Shaping a nanobody against a Streptomyces multiprotein-bridging factor 1 family protein

The target is a multiprotein-bridging factor 1 family protein from Streptomyces, possibly a single domain of it.

Target sequence: MTEEQARGLGEYIKRLRESKGRGVRELARWSGLDAEVILRLESGHARHPRLDTLSSLASALEITLVDMLAESGQTTACGVPCIAAHLRQCYGHLPESVIREVEERVHRAASENDGVQQDLPPQQT

The binder is a nanobody of 119 residues, with this starting sequence: QVQLQESGGGLVQSGGSLRLSCAASRNISIFNRMGWYRQAPGNQRELVASILSNGHKGYVDSVKGRFTISRDIAENTVYLQMNSLNPEDTAVYYCKGFERYYLTASTYWGKGTQVTVSS

Predicted starting complex, target first:
Amino acid sequence: MTEEQARGLGEYIKRLRESKGRGVRELARWSGLDAEVILRLESGHARHPRLDTLSSLASALEITLVDMLAESGQTTACGVPCIAAHLRQCYGHLPESVIREVEERVHRAASENDGVQQDLPPQQT
Amino acid sequence: QVQLQESGGGLVQSGGSLRLSCAASRNISIFNRMGWYRQAPGNQRELVASILSNGHKGYVDSVKGRFTISRDIAENTVYLQMNSLNPEDTAVYYCKGFERYYLTASTYWGKGTQVTVSS
């Protein structure tokens, strides 16, 4: 990731941790990560964080991995097609029904903003 | 939907032990995090112990060394072994499951089980 993306990710993780009233030592305890790993992430010095590290943090902070990536600035603000393309690129081994459910939830949330050429008619079997 | 049901609470003397169970209606391997929370009267609910999908276990300092979280995936059950209980451990204990996927997350709570430690 870029230096700007790494800084954004670190700032988001720090804000979220602090909003929950947790110190770095506490987050290390609940995530199973070394405190040094968390500090490097929060300072923006981890340019290539491992997916398992991010997954452990997401679980300990009880957020989705997509929320973590989107808030870090790794994805630009975009409509449903952009998010779905990102999910398929990163998680293409997963069932299409799961990816479609995510698309539908994002689309429904965005429907108040007049972006509606596509009510995805799910074909379910 | 997943239903969580706690059991194993009760009255115990100080220094005693209890084992809490949290039975899930479906496969607990879906949870990224399962945990035990407790709430004493007049207090906020606090996280006591958690177990992540990768097996990592975490504890609040006040119970570390006395409490052990574990799970049995075949039985869809998470346990909290509580040893060396003292009156400060008196609370309603709740089981929580957190399922995280792509853009969605779901939280499931049990109804709680009372633990009372007498001096």

The site includes the target's helical residues R29, W30, S31, S59 and A60, and its loop residues R22, G32 and E62 to T64. Numbering runs sequentially along each chain, rather than by an antibody scheme. All structures are computed, and each verdict on binding is a prediction drawn from a modelled interface, not a measurement. Substitutions are always in the binder, and each candidate is built from and compared with the template, the best design so far.

1. Problem: Y102 in CDR3 rests against the target's L87 and V98. What does Y102->G do? Solution: Predicted binding is improved, and this candidate becomes the template. Glycine only grazes target T64 and V66, while binder L52 gains contact with target S59. Losing the ring may let the loop settle more comfortably, though the contacts alone do not explain the gain.

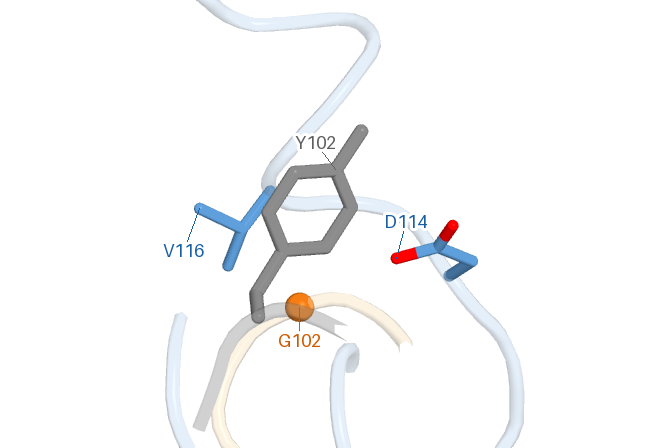
Y102->G near target D114 and V116, with the old side chain in gray, the new in orange and target residues in blue. Dashes in these pictures mark polar contacts in a single prediction; only those that persist from model to model count as bonds in the text.

2. Problem: G58 in CDR2 lies at the edge of contact with target R29 and W30. How does G58->I fare? Solution: Computed binding goes down sharply, and no reliable pose emerges. A branched side chain probably needs more room than this spot offers.

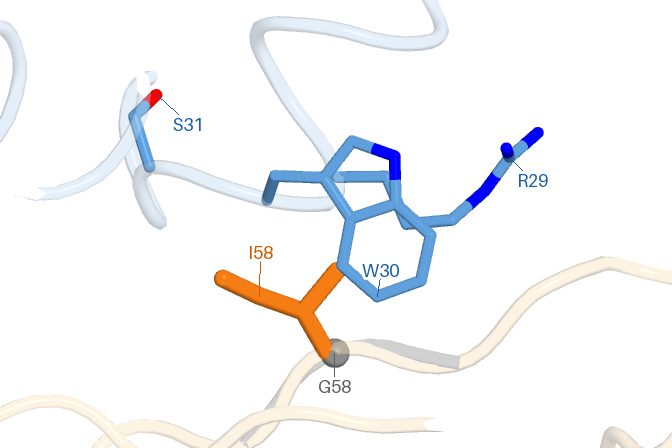
G58->I beside target R29, W30 and S31.

3. Problem: R33 in CDR1 forms a salt bridge with target E62 and hydrogen-bonds to the backbone of target A60, near the like-charged target R22. What if R33->K joins G58->A, beside target R29 and W30? Solution: The predicted effect is positive, and both enter the template. Lysine keeps the salt bridge but gives up A60, while alanine nestles against R29 and W30. Its methyl group plausibly fills a small gap, although neither substitution is tested alone.

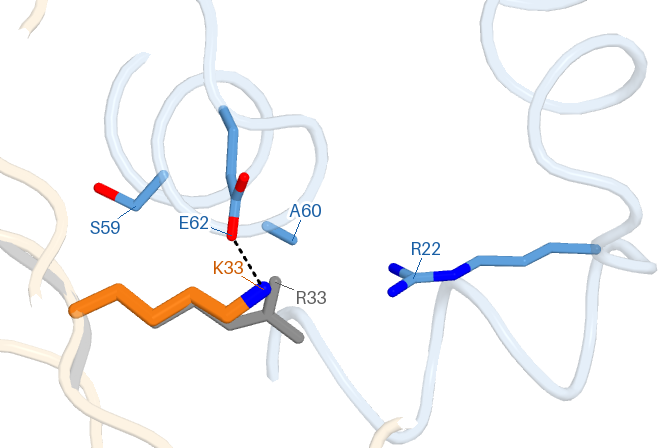
R33->K with target R22, S59, A60 and E62.

4. Problem: S50 in CDR2 lies against target W30, and A105 in CDR3 brushes target T64. What follows from S50->D with A105->N? Solution: The pair is expected to hurt badly, leaving the placement uncertain. Pressing a carboxylate against tryptophan could be costly, but the asparagine may share the blame.

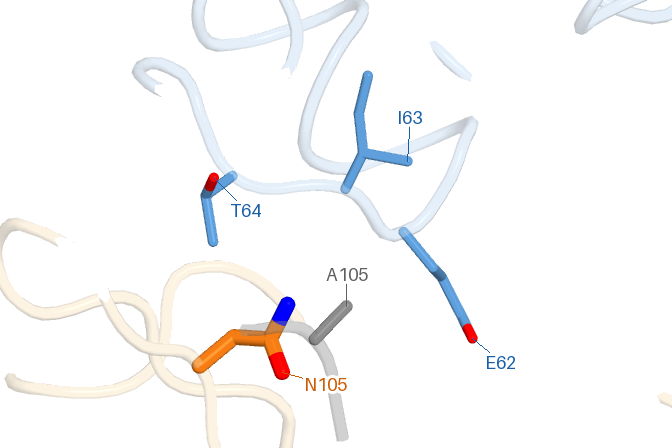
A105->N near target E62, I63 and T64.

5. Problem: In CDR3, K96 forms a salt bridge with target E62, and F98 leans on target E62 and I63. What about K96->E with F98->Y? Solution: Predicted binding is reduced. The pose shifts, and tyrosine contacts target S59 and E62 and hydrogen-bonds to the I63 backbone. Glutamate now faces the like-charged E62, a repulsion that probably outweighs the new bond.

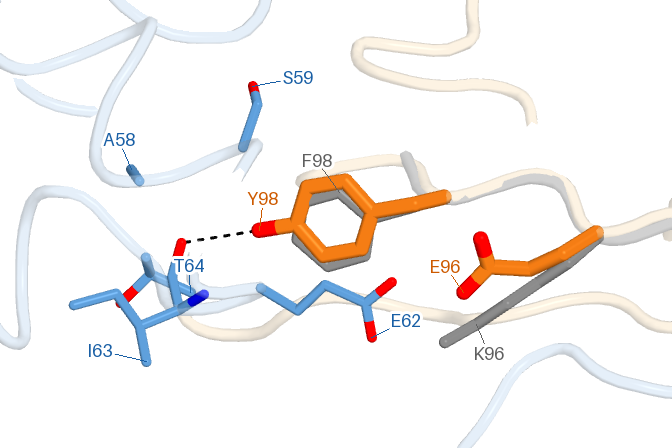
K96->E and F98->Y with target A58, S59 and E62 to T64.

6. Problem: N32 in CDR1 skims target S59, as binder A105 does target T64. How do N32->L and A105->S compare? Solution: Computed binding goes down. Leucine stays peripheral, serine finds no lasting partner, and binder R100 loses its hydrogen bonds to target S55 and S59. Some packing is gained elsewhere, so the cause is unclear.

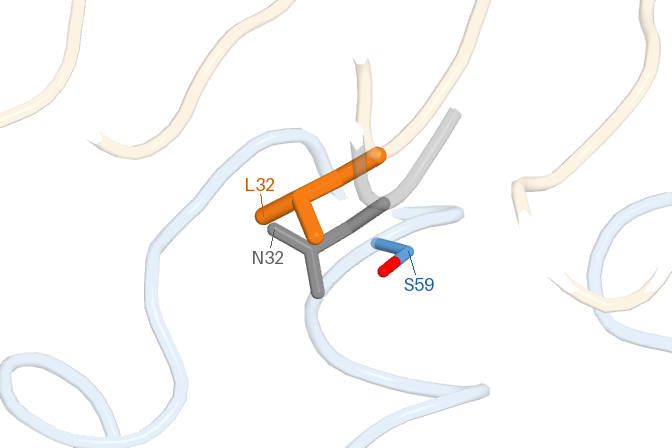
N32->L beside target S59.

7. Problem: F98 covers target E62 and I63, and L103 in CDR3 meets target V66. What happens with F98->A and L103->Q? Solution: The predicted effect is strongly negative. Alanine makes no stable contact, glutamine only brushes target T64, and binder R100 lets go of target S55, S59 and T64. Removing both hydrophobic side chains seems to loosen the loop.

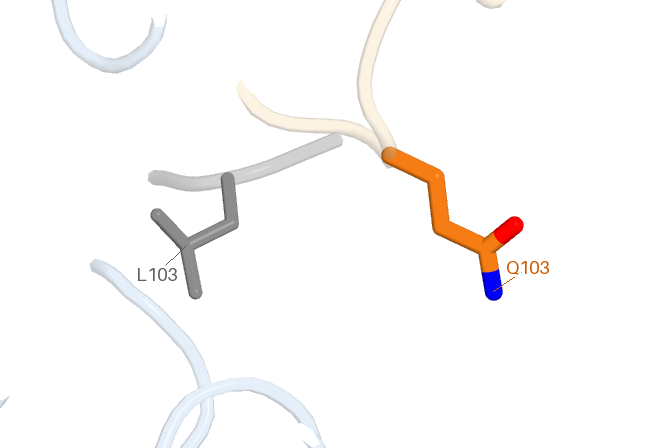
L103->Q, with no target residue near enough to draw.

8. Problem: K33 pairs with target E62, and L103 touches target V66. What comes of K33->R with L103->F? Solution: Predicted binding is essentially unchanged, and the template stays. Arginine keeps the salt bridge and phenylalanine still meets V66. Either positive residue appears to serve at position 33, unless the two effects cancel.

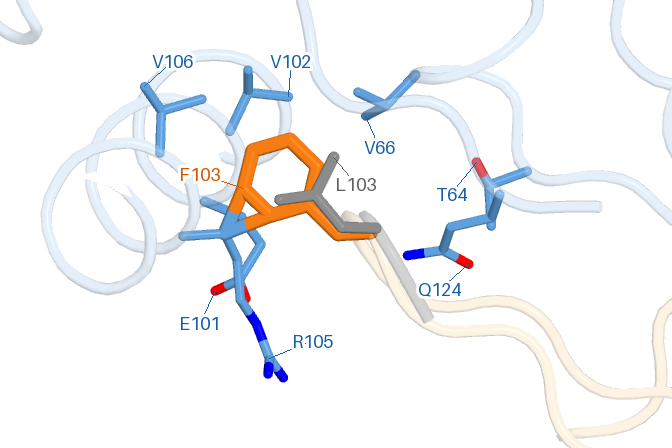
L103->F among target T64, V66, E101, V102, R105, V106 and Q124.

9. Problem: L52 in CDR2 sits against target S31. What is the effect of L52->P? Solution: Computed binding drops steeply, with no dependable pose. Proline shortens the side chain, removes a backbone hydrogen-bond donor and may distort CDR2.

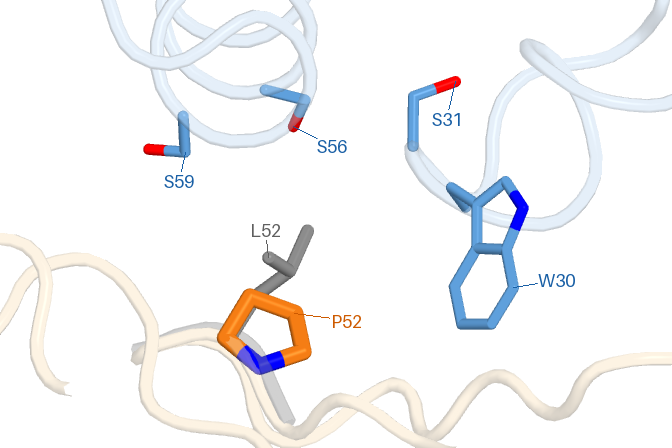
L52->P near target W30, S31, S56 and S59.

10. Problem: S50 touches target W30, while H56 in CDR2 hydrogen-bonds to the backbone of target R29 and G32. How do S50->N and H56->R perform? Solution: They are expected to hurt greatly, and the binder cannot be placed with confidence. Asparagine may crowd W30, or arginine may be too long to reproduce histidine's bonds.

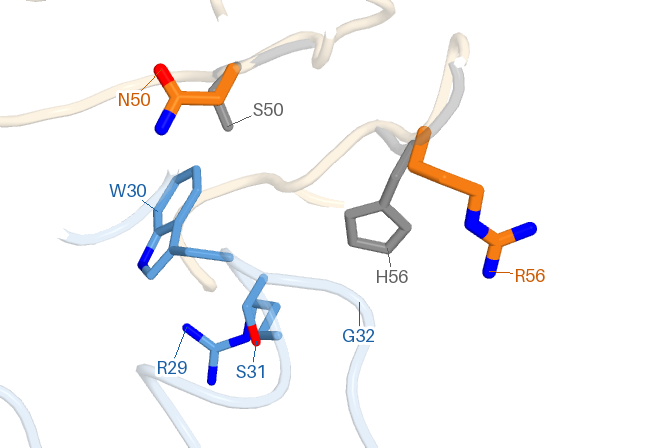
S50->N and H56->R facing target R29 to G32.

11. Problem: Binder A58 is tucked against target R29 and W30. What does A58->L bring? Solution: Predicted binding is greatly reduced, and no clear pose forms. Together with the isoleucine result, this suggests room for a methyl group but not a bulky chain.

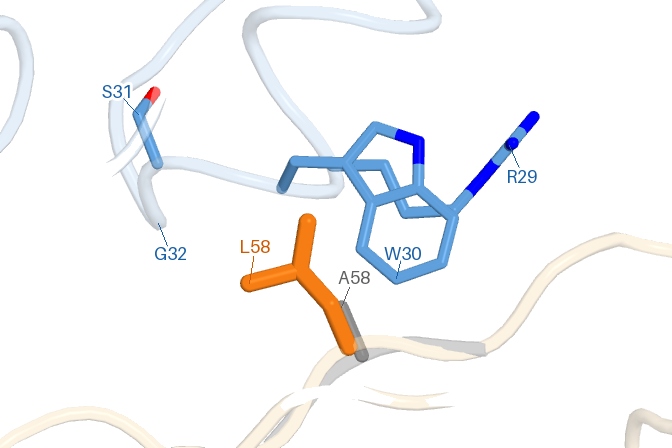
A58->L beside target R29 to G32.

12. Problem: G102 makes glancing contact with target T64 and V66. What does G102->Y do in the present template? Solution: The predicted effect is negative. Yet tyrosine meets target L65, and its backbone hydrogen-bonds to that of target V66. Added contacts do not guarantee a gain; the loop may simply prefer glycine's flexibility.

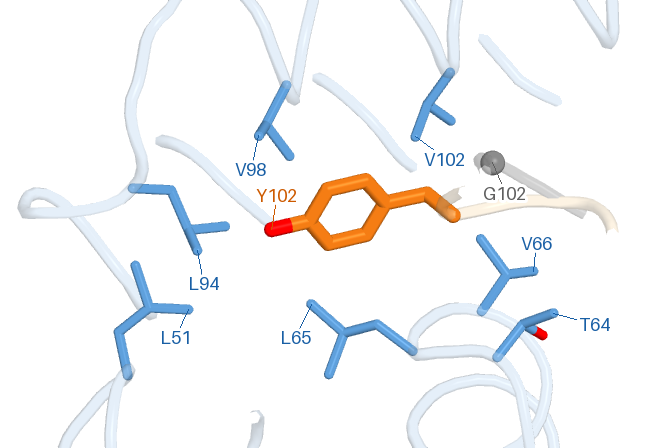
G102->Y among target L51, T64 to V66, L94, V98 and V102.

13. Problem: K33 is paired with target E62, and L52 adjoins target S31. What results from K33->F with L52->F? Solution: Computed binding falls a long way, and the pose is unresolved. Phenylalanine cannot form the salt bridge, and a second ring may crowd S31, but their shares cannot be separated.

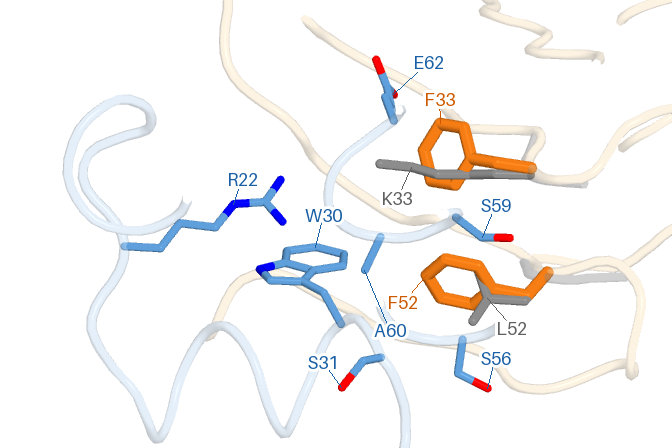
K33->F and L52->F with target R22, W30, S31, S56, S59, A60 and E62.

14. Problem: H56 bonds to the backbone of target R29 and G32, and its CDR2 neighbour Y59 grazes target R29 and W30. What about H56->E with Y59->H? Solution: The predicted effect is severely negative, with no trustworthy placement. Glutamate normally cannot donate hydrogen bonds to backbone carbonyls, a possible cause, though Y59->H may contribute.

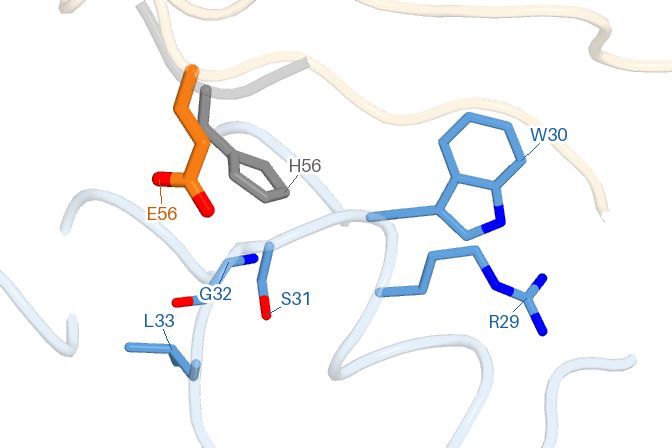
H56->E near target R29 to L33.

15. Problem: N32 lightly touches target S59, and F98 spans target E62 and I63. How do N32->D and F98->L fare? Solution: Predicted binding is much reduced. The pose moves, aspartate remains marginal, and leucine keeps E62 but loses I63. The ring's broad face may be needed, or the added negative charge may be unwelcome.

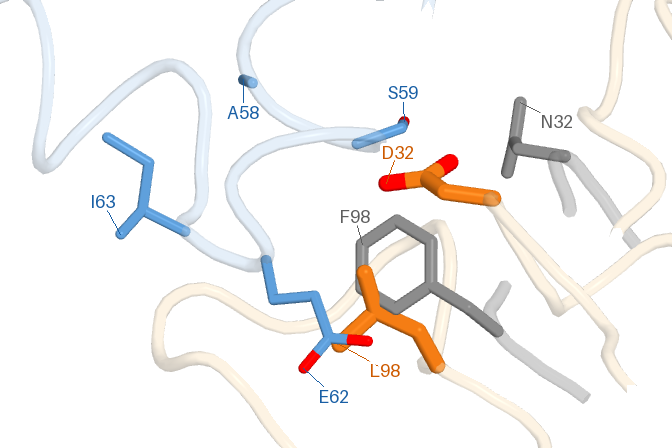
N32->D and F98->L with target A58, S59, E62 and I63.

16. Problem: F98 lies over target E62 and I63, and G102 skirts target T64 and V66. What follows from F98->G with G102->T? Solution: The combination is expected to hurt heavily, and yields no convincing pose. It removes both the ring's packing and glycine's freedom at position 102, and either loss could unseat CDR3.

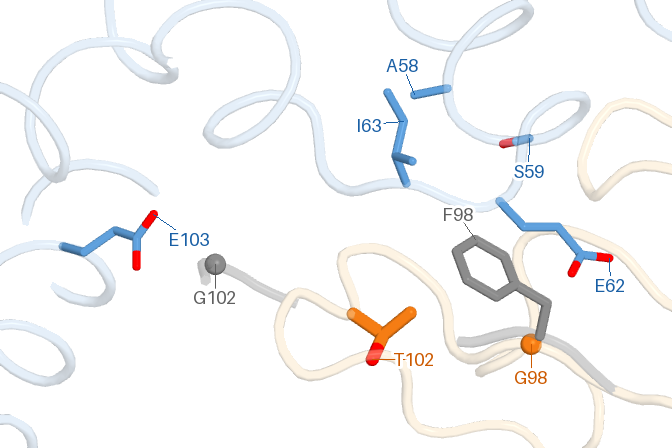
F98->G and G102->T near target A58, S59, E62, I63 and E103.

17. Problem: R100 in CDR3 hydrogen-bonds to target S55 and S59 and touches target T64, while L103 meets target V66. What do R100->A and L103->E do? Solution: Computed binding goes up, and both join the template. Alanine keeps T64 without the hydrogen bonds, glutamate keeps V66, and binder K33 gains packing against target E62. Arginine's bonds may not repay the cost of immobilising a long side chain, but neither substitution can be credited alone.

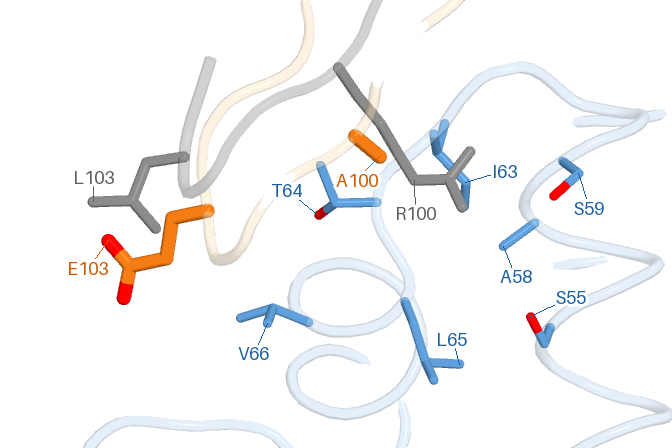
R100->A and L103->E with target S55, A58, S59 and I63 to V66.

18. Problem: S106 in CDR3 has no consistent partner on the target. What does S106->H change? Solution: Predicted binding stays about the same, so the template is kept. The pose shifts, but histidine finds no partner either, suggesting that this position lies outside the interface.

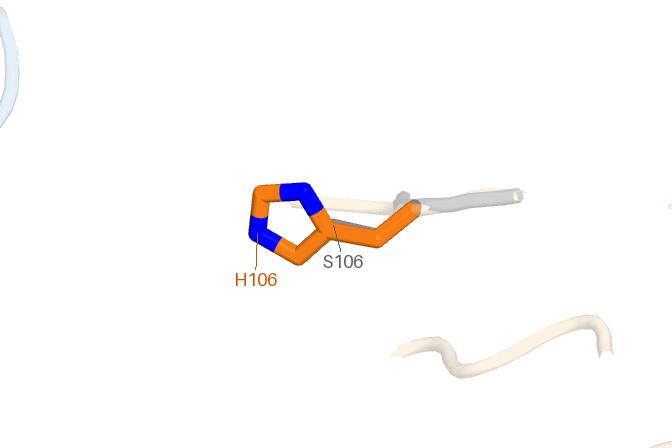
S106->H, with no target residue close enough to show.

The best design overall is candidate 17, carrying R33->K, G58->A, R100->A, Y102->G and L103->E. Its modelled interface is confident, and its predicted binding is far better than at the start.

Final sequence: QVQLQESGGGLVQSGGSLRLSCAASRNISIFNKMGWYRQAPGNQRELVASILSNGHKAYVDSVKGRFTISRDIAENTVYLQMNSLNPEDTAVYYCKGFEAYGETASTYWGKGTQVTVSS

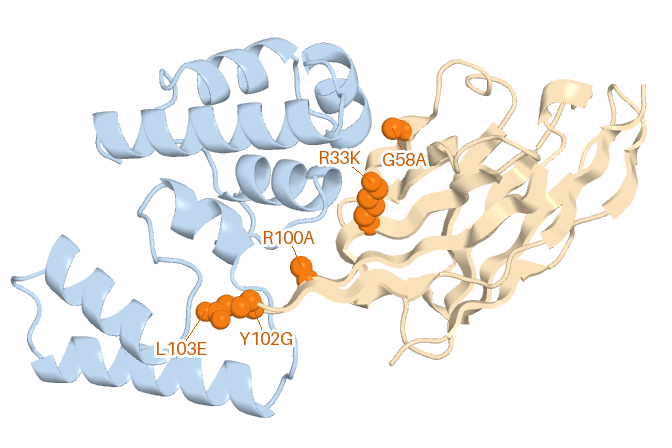
The final complex, with the target pale blue, the binder pale orange and the changed side chains as orange spheres.

Around target R29 to G32, the predictions favor a close fit: binder L47 and a small S50 against W30, L52 against S31, H56 bonding to the backbone, and D61 pairing with R29. Binder position 58 suits alanine, not leucine or isoleucine, and proline is best avoided at 52.

At target E62 and I63, they favor positive side chains at binder positions 33 and 96, with phenylalanine at 98. Every candidate that removes one of those charges or the ring loses ground, though always alongside another substitution.

Near target T64 and V66, they favor glycine over tyrosine at binder position 102, and alanine at 100 combined with glutamate at 103. Added bulk or hydrogen bonds are not in themselves predicted to help; complementary charge and side chains sized to the available space appear to matter more.